Substitutions in a minibinder against a tRNA methyltransferase

A tryptophan on a target helix, with an arginine beside it and a threonine and a histidine about one turn along, was the most distinctive residue of the site. The target was tRNA (cytidine(56)-2'-O)-methyltransferase, and the binder was a helical protein of 83 residues. All structures were computed, and every effect on binding was a model's judgement of the interface, not a measurement.

Target sequence: MIKVLRLGHRRGRDDRISTHVGLTARQWGADEIVYSGEKDDKILESQRDIIDRWGGDIEIRYTEDWKSEIRNFEGLKVHLTMYGEKIGEKIEDLNRELEEDLLVVVGAEKVPRWVYTHVDYNISVGNQPHSEIAALAVFLDRIQGSGIKEEFEGAGIEVRPSEDRKLTEKK

Starting binder sequence: SQEERKQYYKQQIRILVAQLEEAKRRGASKEVTQKLVAQLRMFLELLLKALDEAPDDDLEGEEGDDLVRVTMDAKNIMRQFRQ

Binder helices 2 and 3 and the loop between them lay against target R113 to H118, and helix 3 continued past target V119 to Y121. Each design was made from, and compared with, the best so far, called the parent.

The first design was K75Y+R79N, in helix 3. K75 had hydrogen-bonded to the backbone of target T117 and V119, while R79 bonded to the backbone of target D120 and packed on Y121. The predicted verdict was detrimental. No reliable pose emerged, perhaps because two long, positive hydrogen-bond donors were removed together.

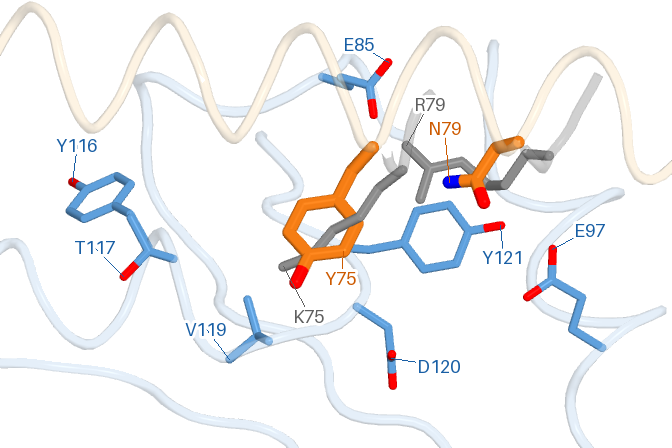
K75Y+R79N near target T117, V119, D120 and Y121, with old side chains gray, new ones orange and target residues blue. Dashes in these pictures mark polar contacts in a single prediction; the text goes by what most predictions agree on, which may be fewer bonds.

L51M+R79K changed the same arginine and a helix 2 leucine that rested on target H118. It was likely a poorer binder than the parent and could not be placed confidently. Both substitutions kept the general chemistry, suggesting that shape mattered at one or both positions.

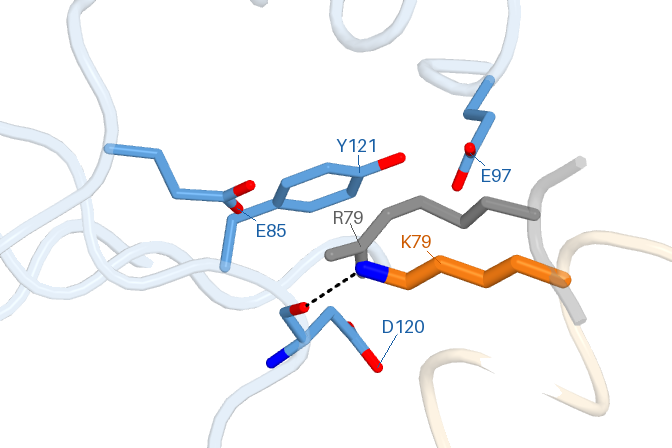
R79K near target E97, D120 and Y121.

K75R replaced only the lysine that bonded to the backbone of target T117 and V119. It was predicted to improve affinity and became the parent. R75 kept both bonds and packed on target D120, while binder R79 gained a salt bridge to target E97 and a hydrogen bond to Y121. Arginine's broad guanidinium group probably suited the backbone carbonyls and nearby acid better than a single amine.

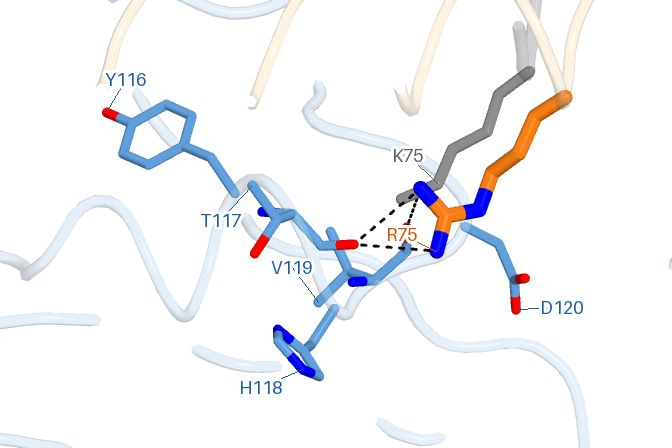
K75R beside target T117, V119 and D120.

L51A+R79Q shortened the leucine, now against target T117 and H118, and the arginine engaging target E97, D120 and Y121. The interface was predicted to bind far worse, and its pose was uncertain. Lost nonpolar bulk, lost charge or both could have been responsible.

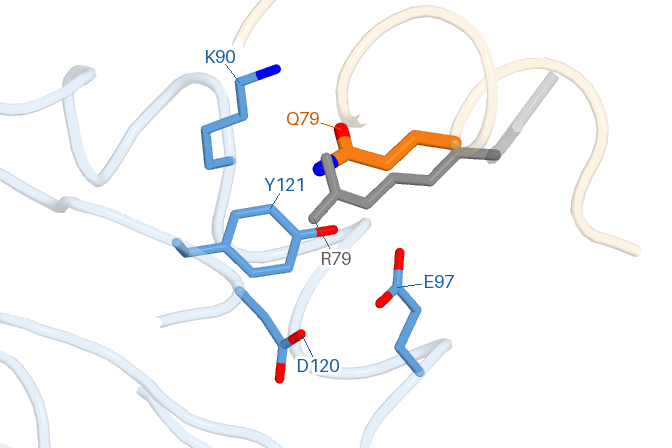
R79Q near target E97, D120 and Y121.

L51I+R79L revisited those two residues and their contacts. The computed effect was detrimental. I51 still packed on target T117 and H118, but L79 merely lay against target E97, and binder L48 lost its backbone hydrogen bond to target H118. Leucine's inability to replace arginine's polar bonds plausibly contributed.

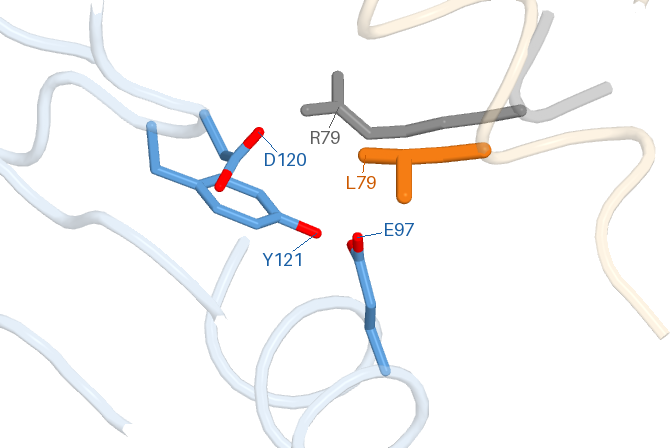
R79L near target E97, D120 and Y121.

V68A+T71N altered helix 3, where V68 packed on target R113, Y116 and T117, and T71 on target T117. This was likely a much poorer binder than the parent, with no dependable pose. The two small, branched side chains may have formed a close seat for the target threonine.

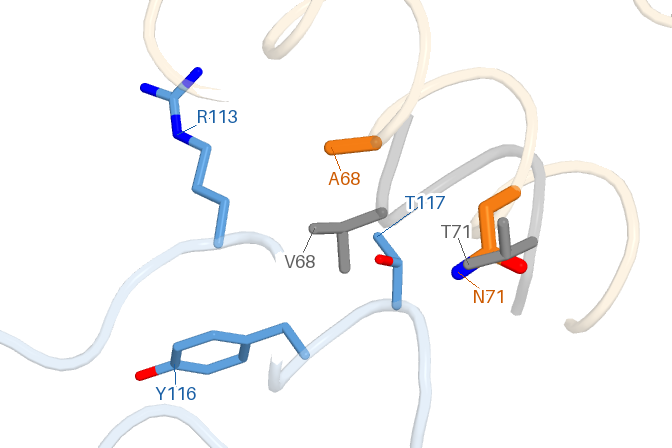
V68A+T71N facing target R113, Y116 and T117.

In E60P+G61S+R75Y, loop residue E60 had formed a salt bridge with target R113, G61 had grazed it, and R75 had engaged target T117, V119 and D120. Predicted affinity fell sharply, and the model found no convincing pose. Tyrosine at 75 had now accompanied two losses, although here a stiffer, less acidic loop was an equally possible cause.

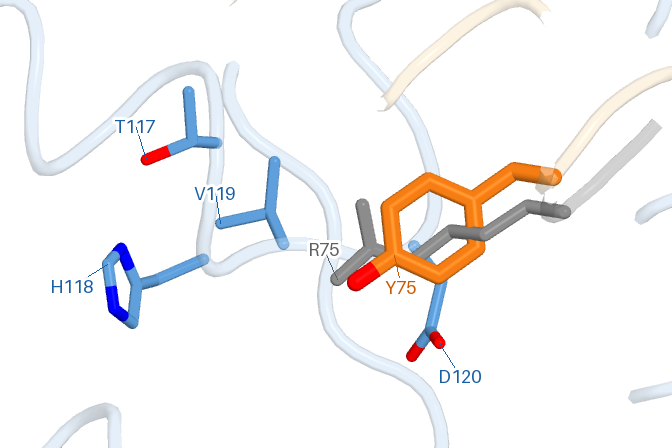
R75Y near target T117, V119 and D120.

K35A+D57S changed a helix 2 residue and a loop residue, neither in steady contact with the target. The design was predicted to bind better and was carried forward. The new residues made no lasting contact either, so the gain was unexplained.

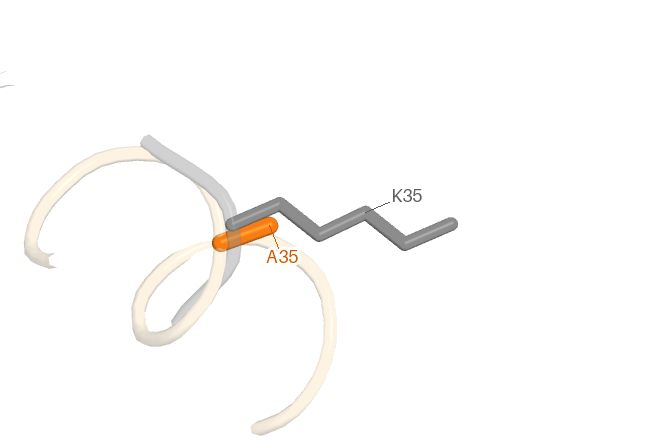
K35A, with no target residue close enough to draw.

L40N+E45N+M72Q combined two helix 2 positions lacking stable target contacts with a helix 3 methionine that brushed target Y116, V119, D120 and N122. The computed verdict was beneficial, making this the parent. Q72 hydrogen-bonded to the backbone of target Y116 and V119, while both asparagines stayed out of contact. An amide seemed better suited than methionine to exposed backbone, though its contribution was not isolated.

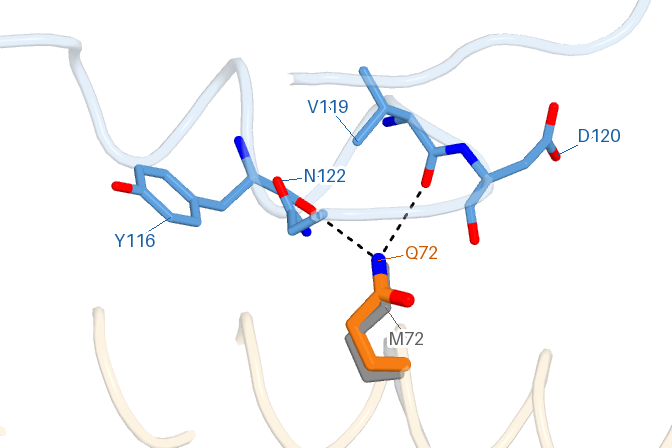
M72Q beside target Y116, V119, D120 and N122.

K6M+A54M involved helix 1 and the loop, at positions that made no consistent target contact. It was likely a better binder than the parent and replaced it. Neither methionine engaged the target steadily, and the contacts offered no reason for the result.

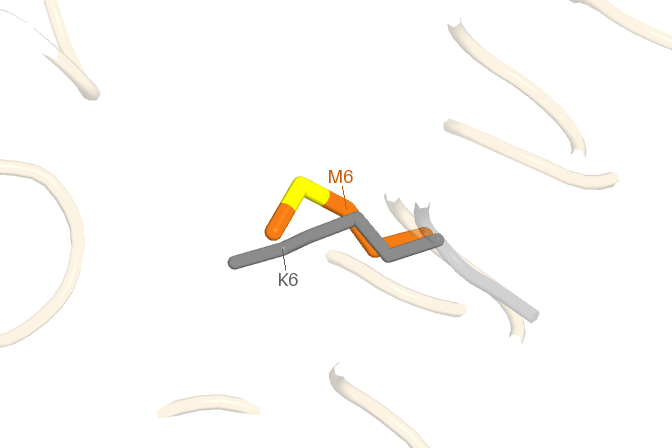
K6M, with no target residue within drawing range.

In D56Y+L67I, loop residue D56 had formed a salt bridge with target K67 and packed on P112, while binder L67 in helix 3 had only skimmed target T117. Affinity was predicted to weaken greatly. Y56 packed on target W66, K67, P112 and W114 and hydrogen-bonded to K67, and I67 remained marginal. However, the salt bridge was gone, and binder R75 lost its packing and a salt bridge it had by then formed with target D120. Extra aromatic contact apparently did not repay the lost charge pairs.

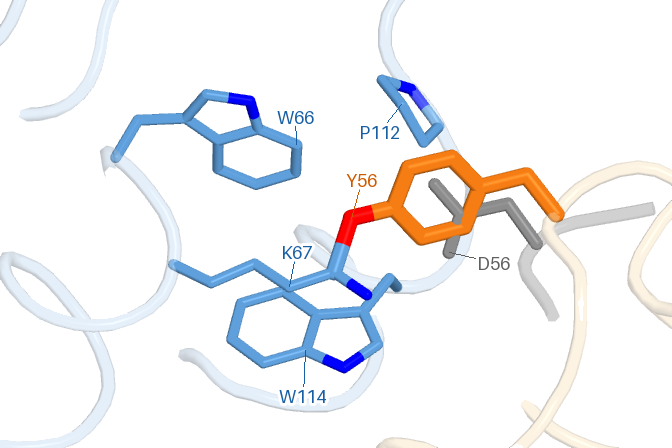
D56Y among target W66, K67, P112 and W114.

L51F+G64W+T71L enlarged three residues: L51 on target T117 and H118, G64 at the edge of target R113, and T71 on target T117. Modelled binding was far worse, and no pose was trustworthy. Crowding against the target helix was a plausible cause, but could not be assigned to one position.

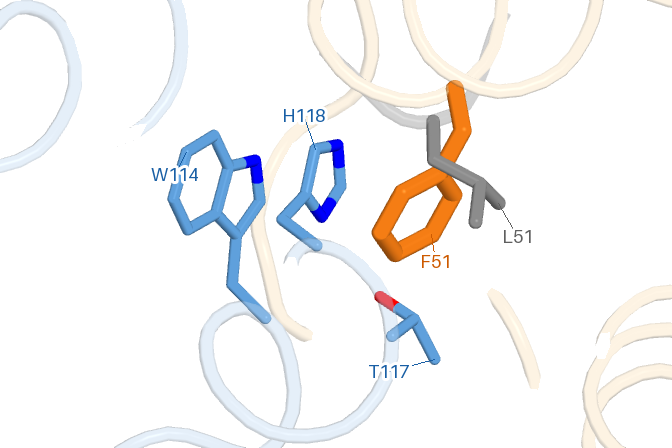
L51F near target W114, T117 and H118.

R75Q replaced the arginine that bonded to the backbone of target T117 and V119 and paired with D120. The predicted effect was strongly detrimental. Q75 retained only the bond to V119. With lysine also ranking below arginine, this suggested a need for reach, positive charge and several donors together.

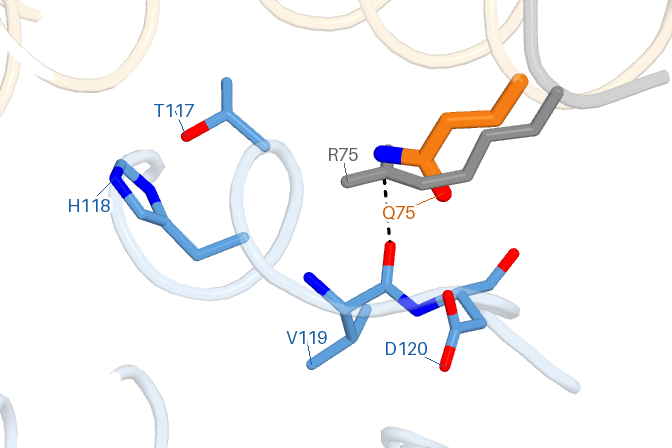
R75Q beside target T117, V119 and D120.

L51K changed only the leucine packed on target T117 and H118. It was likely a much poorer binder than the parent, and its placement was unresolved. Burying a charge there was probably costly. Every other replacement at 51 had also lost, though always in combination, consistent with a pocket fitted to leucine.

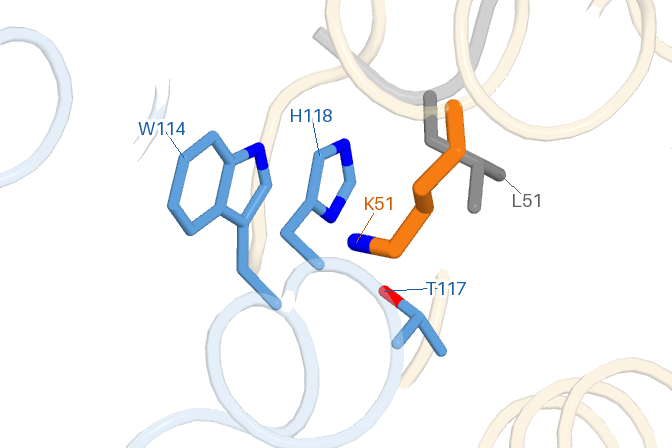
L51K near target W114, T117 and H118.

In L48I+V68I, helix 2 residue L48 had packed on target T117 and H118 and bonded to H118 through its own backbone, while V68 lay on target R113, Y116 and T117. Predicted affinity weakened. I68 kept its partners, but I48 retained only packing on H118. Binder L51, D52 and T71 also lost packing on target H118, W114 and T117, respectively, suggesting that small shape changes had unseated the helices.

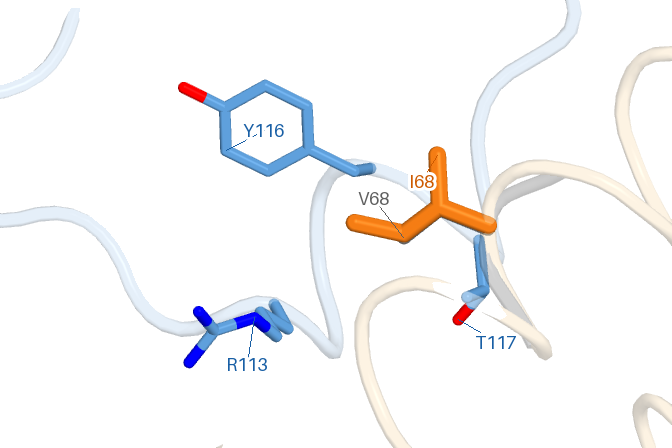
V68I against target R113, Y116 and T117.

D52E lengthened a helix 2 aspartate that formed a salt bridge with target R71, packed on R71 and W114, and hydrogen-bonded to W114 and H118. The interface was predicted to bind worse. E52 kept everything except the hydrogen bond to W114, so the extra methylene probably carried the carboxylate out of register with the indole.

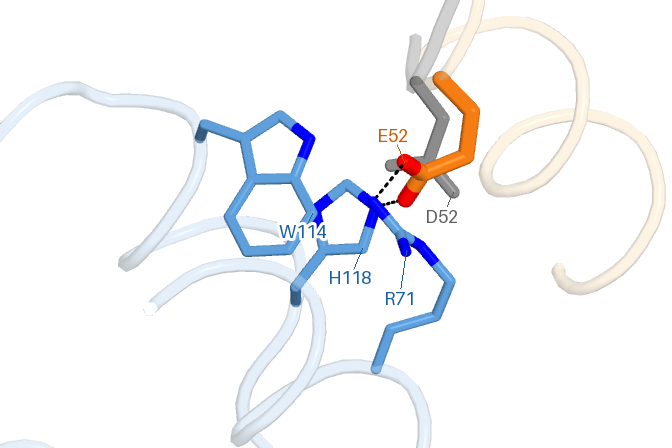
D52E among target R71, W114 and H118.

R82A removed an arginine near the binder's C terminus that packed on target E97 and formed a salt bridge with it. The computed effect was inconsequential, and the parent was retained. A82 made no persistent contact. The bridge may have been dispensable because binder R79 also paired with target E97.

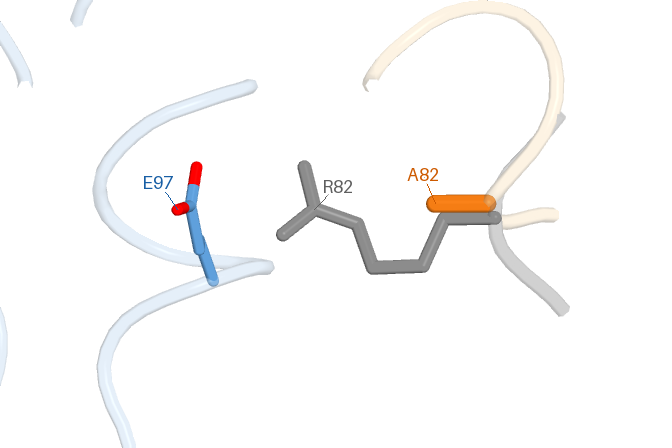
R82A near target E97.

The best design overall carried K6M+K35A+L40N+E45N+A54M+D57S+M72Q+K75R. It had a confidently modelled interface and was predicted to bind far better than the starting design.

Final binder sequence: SQEERMQYYKQQIRILVAQLEEAKRRGASKEVTQALVAQNRMFLNLLLKALDEMPDSDLEGEEGDDLVRVTQDARNIMRQFRQ

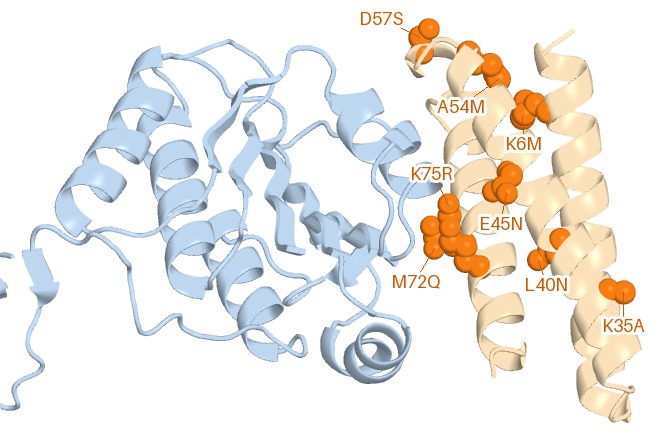
The final complex, with the target pale blue, the binder pale orange and side chains that differ from the start as orange spheres.

The predictions favored a close fit around target T117 and H118, supplied by binder L48, L51, V68 and T71, surrounded by precisely placed polar groups. Single substitutions gave the firmest evidence, supporting arginine at 75 for the target backbone and D120, aspartate at 52 for target R71, W114 and H118, and leucine over lysine at 51. Combined substitutions pointed less certainly to glutamine at 72 for the backbone of target Y116 and V119, arginine at 79 for target E97, D120 and Y121, and aspartate at 56 for target K67. Binder D65 paired with target R113 but was not varied, and R82 appeared optional. The predictions disfavored charge at 51, resizing or rebranching the residues around target T117, lengthening the acid at 52, and trading charge pairs for aromatic or aliphatic bulk.